A binder for this site on cytochrome c4 has to solve two chemical problems at once. It must cover a patch of methionine, cysteine, leucine and isoleucine, while accommodating nearby acidic and basic side chains that are costly to remove from water without a partner.

Target sequence: MNFTSKLFSVPALVFGALLGLQMSASAQDIDAGRVKAQACAACHGATGNSVSAEIPNLAGQSWRYIYVQLKDYQSGRRTNPIMSAMAAPLSREDMINIGTYFEAQPAKPSTFKADPGRIQLGKAKSEETLCAMCHLGGFAGQNEIPKVAGQNYDYIVAQLHAFKTRTRHNDAGNMTSVSQTLSDEDIINLGHYITSLR

Starting minibinder, 82 residues: MEIKLKSKSGEEFILDLKDDEIVVIKNGKPVFKSPNGRGLIPVLNPRTKKYIIYGLAGEMLEASEEQYKAIKEHIVKLYEED

Computed backbone of the complex, before any changes:
């Protein structure tokens, strides 16, 4: 009559409690961004590849650029009747997560039939004005400086005109200064060149 | 934190990296306030490979790699906290 019931080694179950708490202040949540981005899909496409010539692609765009634009629409530094209304209810977390989701999406090539002669003129103008100093090679962008390679032609031209006329001026003087140096013909040629890039 | 940069013409600028903005100082006076780091653009010159802080209506402020990284990281921080 000696049944020493040794307690099961419960220390292994307590060990799981010590591993379970890692507080990470995640500023970016791509899954939350996907859910919030559903409201954007009707105009920008589900993955940020717009089928409307005037509506910009968001696929592959810097999350910082997207965040800054949503903040600017929300605050009135940039205005558009539709985008200002869409941005109004977004939290800071929403805007970061939306940007994170679209940045991760693969960009589709532009369907615009760019003129080869205008592509060459646009390329030469972009080199003359040092566009790649800020937008990088191939107009890939960085941080708050957008990727514009393969962007919709009509959107590119409309934004360059808007900066030139200062109807868009949320650029701290940088794009407005550059756009002042461009003729209307330069803007067309740059549009053909930039939309043709991947 | 204060970082001293020079333009290509040799003019000295001080970037005061504050918690909610960057203040650009020239000749002891603030000449630009960059809320959340906006309008100051860390770039690599594609021809010279020099580190540049671009802004101020076209000023190109030359930076060391260490200065460039510190300013770029601070701008990222400001956007995340805005």
């Amino acid at each position: 009559m000696n049944f020493t019931s040794k307690l099961f080694s419960v220390p292994a179950l307590v060990f799981g409690a010590l591993l379970g708490l890692q507080m990470s202040a995640s500023a970016q949540d791509i899954d939350a961004g996907r859910v919030k981005a559903q409201a954007c899909a009707a105009c920008h496409g589900a993955t940020g590849n717009s089928v409307s010539a005037e509506i910009p692609n968001l696929a592959g765009q810097s999350w910082r650029y997207i965040y800054v634009q949503l903040k600017d629409y929300q605050s009135g530094r940039r205005t558009n009747p539709i985008m200002s209304a869409m941005a109004a209810p977004l939290s800071r977390e929403d805007m970061i997560n939306i940007g994170t989701y679209f940045e991760a999406q693969p960009a589709k090539p532009s369907t615009f039939k760019a003129d080869p002669g205008r592509i060459q003129l646009g390329k030469a103008k972009s080199e003359e004005t040092l566009c790649a100093m800020c937008h990088l090679g191939g107009f890939a962008g960085q941080n708050e400086i957008p990727k514009v390679a393969g962007q919709n032609y009509d959107y590119i031209v409309a934004q360059l005109h808007a900066f030139k006329t200062r109807t868009r001026h949320n650029d701290a003087g940088n794009m407005t200064s550059v756009s002042q140096t461009l003729s209307d013909e330069d803007i067309i040629n740059l549009g053909h060149y930039i939309t043709s890039l991947r | 934190m204060e970082i001293k940069l020079k333009s290509k013409s040799g003019e000295e600028f001080i970037l005061d990296l504050k918690d909610d903005e960057i203040v650009v100082i020239k000749n002891g006076k603030p000449v630009f306030k960059s809320p959340n780091g906006r309008g100051l653009i860390p770039v690599l010159n594609p021809r010279t490979k020099k580190y540049i802080i671009y802004g101020l209506a076209g000023e190109m402020l030359e930076a060391s790699e260490e200065q460039y990284k510190a300013i770029k990281e601070h701008i990222v921080k400001l956007y995340e906290e805005d």

Every structure and binding effect described here is computed by a predictive model, not measured. Each candidate is compared with the baseline, the best design up to that point.

## Candidate 1: Leu44Ile + Lys49Asn

Both replacements lie in binder strands: Leu44 grazes target Met133, and Lys49 has no lasting target contact. Together they probably tighten predicted binding, and both enter the baseline. Ile44 still only grazes Met133 and Asn49 finds no partner, but binder Arg47 now rests against target Leu130. The benefit may be indirect, and neither replacement can be credited alone.

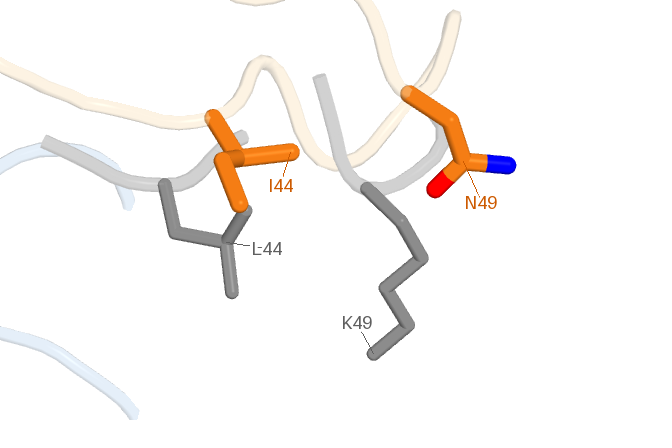
Leu44Ile + Lys49Asn, with old side chains gray and new ones orange; target residues, blue in close-ups, are too distant to appear here. The close-ups each come from a single predicted structure, whose polar contacts are dashed; some don't hold up in repeat predictions, and the text doesn't count them.

## Candidate 2: Tyr54Ile

Binder Tyr54 extends from a strand to lie against target Met133 and Asn174. With Tyr54Ile, the modelled complex seems far more loosely bound. The binder cannot be placed reliably, so its new contacts are unknown. A short, branched side chain probably cannot span the surface that the aromatic ring covers.

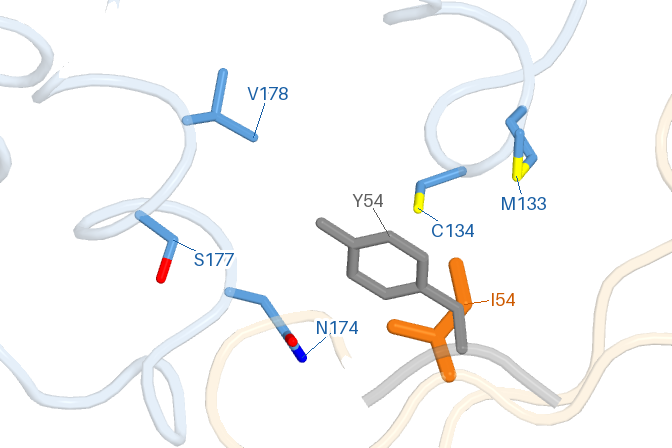
Tyr54Ile beside target Met133, Cys134 and Asn174.

## Candidate 3: Arg38Leu

Arg38, in a binder loop, forms a salt bridge with target Asp72, touches Val68 and hydrogen-bonds to the Asn170 backbone, despite the like charge of nearby Arg77. In the Arg38Leu variant, predicted recognition of the target is much poorer, and no trustworthy arrangement emerges. Leucine offers neither charge nor side-chain hydrogen bonds, which likely explains the loss.

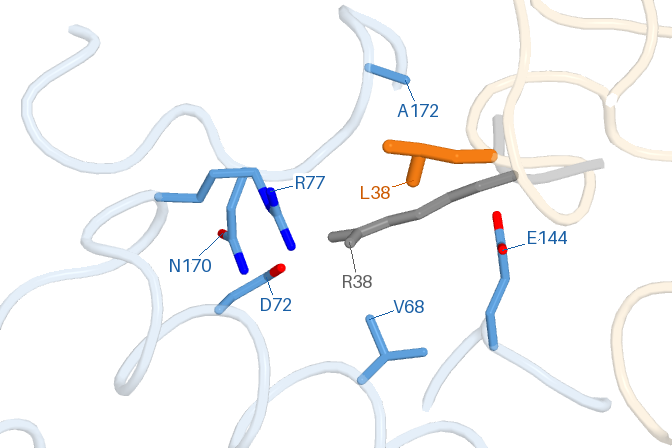
Arg38Leu, overlaid on the baseline's pose, with target Val68, Asp72, Arg77 and Asn170.

## Candidate 4: Arg38Lys

This replacement keeps the positive charge with which binder Arg38 meets target Asp72. The variant is predicted to bind far less tightly than the baseline, with its position unresolved. Charge alone appears insufficient: lysine is shorter and lacks the flat guanidinium group that lets arginine donate hydrogen bonds in several directions.

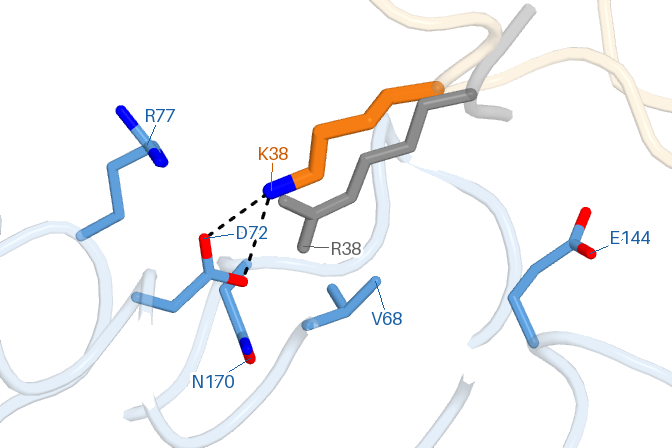
Arg38Lys near target Val68, Asp72, Arg77 and Asn170.

## Candidate 5: Ile44Val + Leu56Ala

Two binder strand residues shrink: Ile44, which brushes target Met133, and Leu56, which brushes target Asn174. Computed binding deteriorates against the baseline. Val44 keeps its light touch, while Ala56 has no persistent contact. Smaller side chains may support the binder's sheet less well, though these small contact changes do not settle the cause.

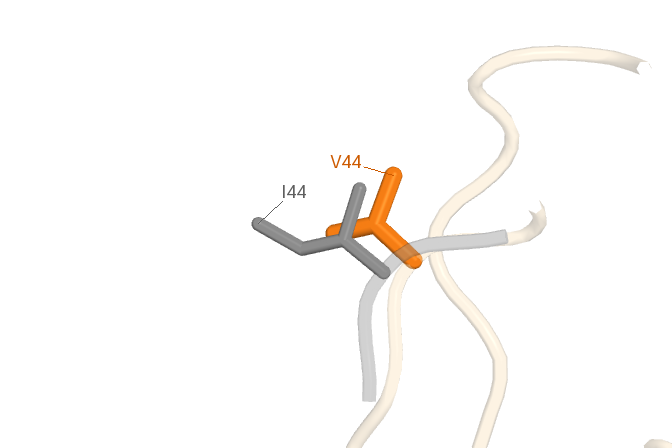
Ile44Val, with no target residue near enough to draw.

## Candidate 6: Ala57Pro

Ala57 sits in a binder loop, skimming target Ala172, Gly173, Asn174 and Ser177. The prediction points to a possible loss of affinity, and gives no dependable geometry. Proline restricts the backbone and removes its amide hydrogen, either of which might disturb a loop so near the target.

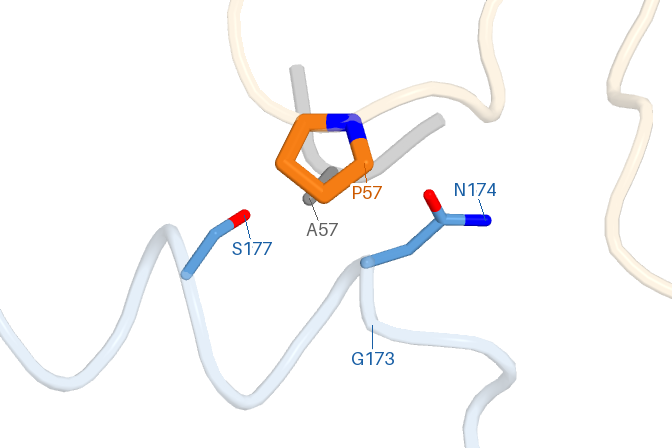
Ala57Pro, overlaid on the baseline's pose, with target Gly173, Asn174 and Ser177.

## Candidate 7: Gly39Lys

Binder loop residue Gly39 makes backbone hydrogen bonds to target Glu144 and Asn174. Gly39Lys is expected to leave the binder holding the target much less tightly. No clear binding mode remains. Although lysine could in principle pair with Glu144, a side chain here probably obstructs the close backbone approach.

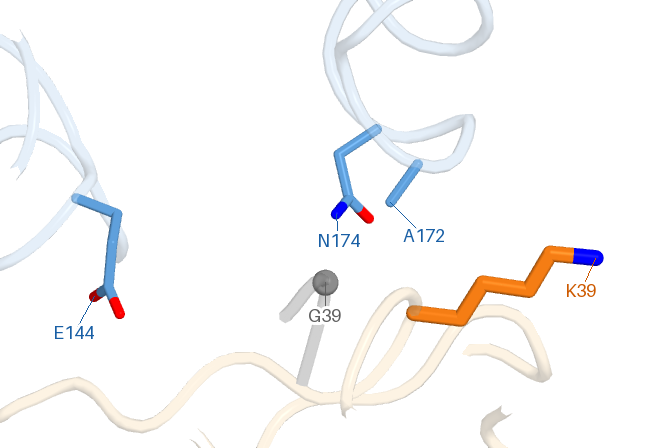
Gly39Lys beside target Glu144, Ala172 and Asn174.

## Candidate 8: Asn45Ala + Tyr79Leu

Binder strand residue Asn45 lightly touches target Met133. Tyr79, on the binder's helix, lies against target Arg64, Asn143 and Glu144, hydrogen-bonding to the last. With both replaced, the modelled complex seems more loosely bound.

Ala45 has no stable contact, and Leu79 keeps only packing with Glu144. Binder Pro46 and Arg47 also lose their packing against target Met133 and Leu130, respectively. Both regions lose contacts, so either replacement could be responsible.

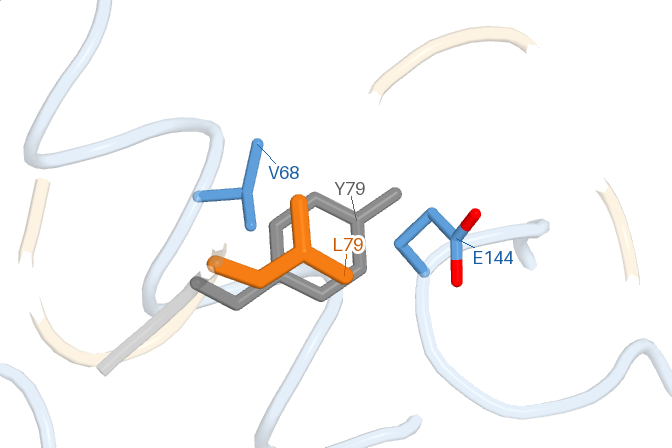
Tyr79Leu with target Val68 and Glu144, the old binder overlaid on the new pose.

## Candidate 9: Asn36Tyr

Asn36 occupies a binder loop and has no regular partner on the target. In the Asn36Tyr variant, predicted recognition is much better, and the replacement joins the baseline.

Tyr36 only just reaches target Arg64. Elsewhere, binder Asn45 settles against target Met133, while binder Tyr79 stops packing against target Glu144. These shifts do not readily explain so large a gain. The ring may steady the loop carrying Arg38 and Gly39.

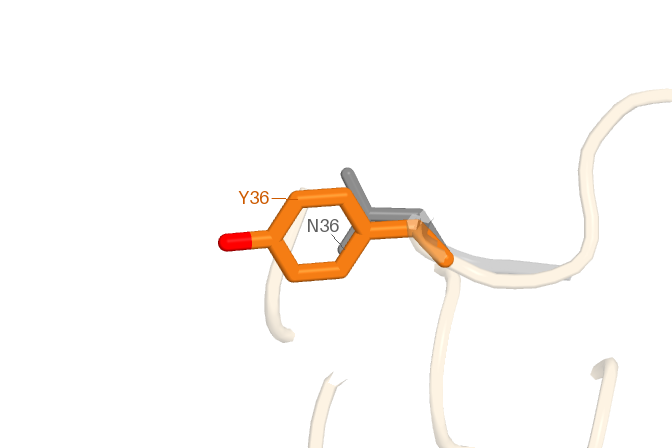
Asn36Tyr, with no target residue within drawing range.

## Candidate 10: Glu80Ile

Glu80, near the end of the binder's helix, makes a backbone hydrogen bond to target Arg92. This variant is predicted to bind far less tightly than the baseline.

The backbone bond survives, but binder Tyr79 trades packing with target Asn143 for Glu144. Farther away, binder Pro46 leaves target Leu130, and binder Arg47 loses its hydrogen bond to the target's Glu128 backbone. Exchanging an acid for a branched hydrocarbon near basic target residues may shift the whole binder.

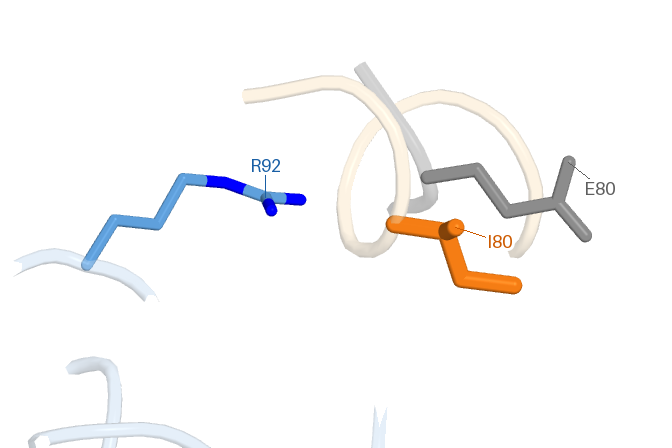
Glu80Ile beside target Arg92.

## Candidate 11: Gly39Ser + Pro46Met

Two binder loops change, at Gly39, whose backbone bonds to target Glu144 and Asn174, and at Pro46, which rests on target Leu130 and Met133. Computed binding deteriorates sharply, leaving no reliable placement. Even serine may be too large at position 39, but the loss of proline could also account for the result.

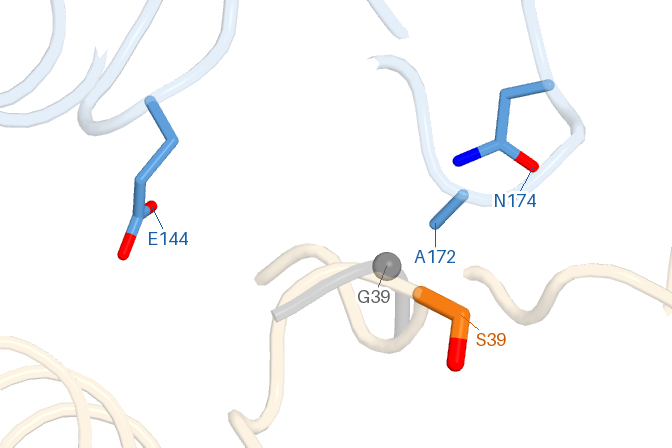
Gly39Ser near target Glu144, Ala172 and Asn174.

## Candidate 12: Pro46Ser

Here binder Pro46, seated on target Leu130 and Met133, is replaced alone. The prediction signals a possible large loss of affinity, with contacts too uncertain to read. Proline probably supplies both a nonpolar surface and a stiff loop, and serine offers neither. Lost stiffness would also fit the preceding methionine variant.

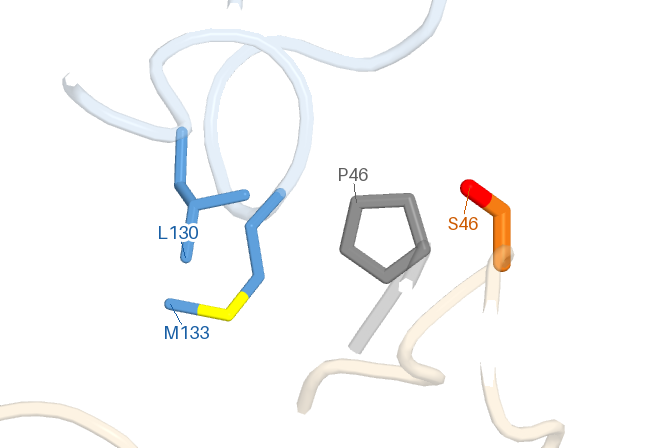
Pro46Ser, overlaid on the baseline's pose, with target Leu130 and Met133.

## Candidate 13: Arg38Ile

In the current baseline, binder Arg38 still pairs with target Asp72, close to Arg77. Arg38Ile probably leaves binding much weaker, according to the model, which finds no convincing arrangement. Taken with leucine and lysine, this suggests that the site needs arginine's combination of reach, charge and hydrogen-bond geometry.

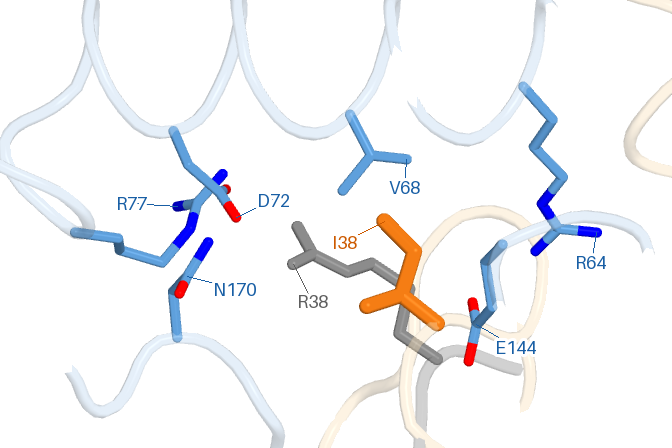
Arg38Ile among target Arg64, Val68, Asp72 and Arg77.

## Candidate 14: Tyr54Ile + Ala57Lys

Binder Tyr54 covers target Met133 and Asn174, while binder Ala57 skims Gly173, Asn174 and Ser177. With both replaced, the computed complex seems far more loosely bound, and its geometry is uncertain. Tyr54Ile alone causes a large predicted loss, so lysine evidently fails to rescue it, although its own effect remains unknown.

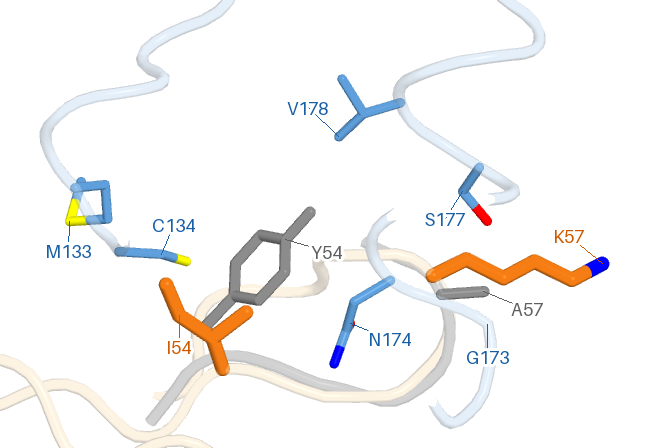
Tyr54Ile + Ala57Lys with target Met133, Cys134, Gly173, Asn174 and Ser177.

## Candidate 15: Ala57Leu + Asp82Phe

Binder Ala57 lightly meets target Gly173, Asn174 and Ser177. Asp82, the binder's C-terminal residue, forms salt bridges with target Arg64 and Lys71, and backbone hydrogen bonds to Tyr67, Lys71 and Arg92. In this variant, predicted recognition is poorer.

Leu57 presses against Gly173, and Phe82 against Tyr67 and Lys71, but of position 82's polar contacts only the Arg92 bond remains. Among other shifts, binder Glu80 takes up a salt bridge with Arg64. The new contacts may not repay the lost charge pairing, though Leu57 could also contribute.

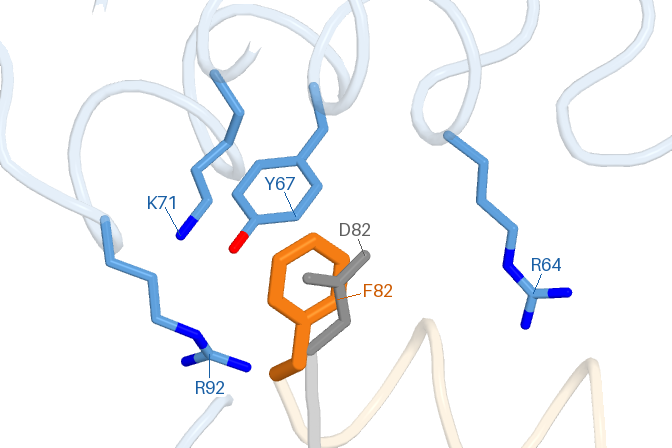
Asp82Phe among target Arg64, Tyr67, Lys71 and Arg92.

## Candidate 16: Glu81Lys

Glu81, at the end of the binder's helix, makes no sustained target contact. The variant is predicted to bind more tightly than the baseline, and the replacement is kept.

Lys81 merely grazes target Arg92. However, binder Arg38 regains its contacts with target Val68 and the Asn170 backbone, and binder Ile41 meets target Glu144. Positive charge often stabilizes a helix's C-terminal end, so the benefit may be indirect.

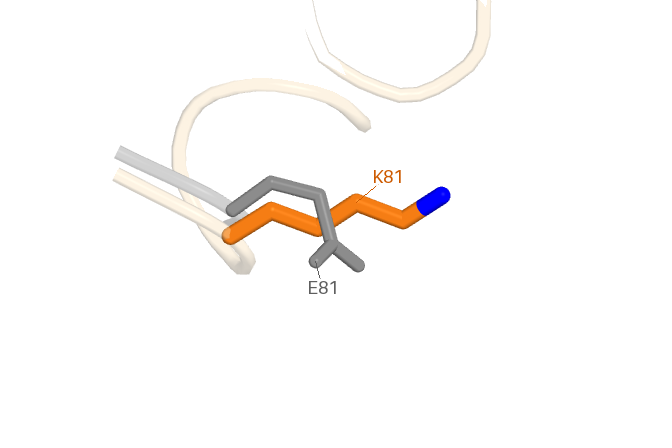
Glu81Lys, with no target residue close enough to show.

## The resulting design

The best design overall is candidate 16, carrying Asn36Tyr + Leu44Ile + Lys49Asn + Glu81Lys. Its predicted binding is far better than the starting design's, and its interface is modelled with confidence.

Final sequence: MEIKLKSKSGEEFILDLKDDEIVVIKNGKPVFKSPYGRGLIPVINPRTNKYIIYGLAGEMLEASEEQYKAIKEHIVKLYEKD

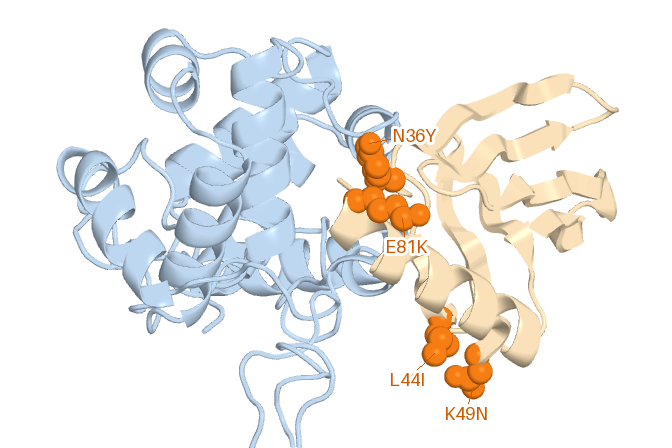
The whole final complex, with the target pale blue, the binder pale orange and side chains that differ from the start as orange spheres.

## What this target wants

The predictions favor a binder with arginine at 38 to reach target Asp72, and glycine at 39 to bring the backbone against target Glu144 and Asn174. Around the target's Leu130, Met133 and Cys134, they favor a rigid proline at 46 and an aromatic tyrosine at 54, with binder Val43 and Met60 adding untested packing. Alanine at 57 fares better than any variant replacing it. Near target Arg64, Lys71 and Arg92, the preferred designs keep binder Tyr79 and the acids Glu80 and Asp82, although only Glu80 is tested alone.

The predictions argue against substituting lysine for Arg38, crowding Gly39, removing the rings at 46 and 54, or making those terminal acids hydrophobic. They favor preserving these contacts and adjusting positions that scarcely touch the target, as with tyrosine at 36 and lysine at 81.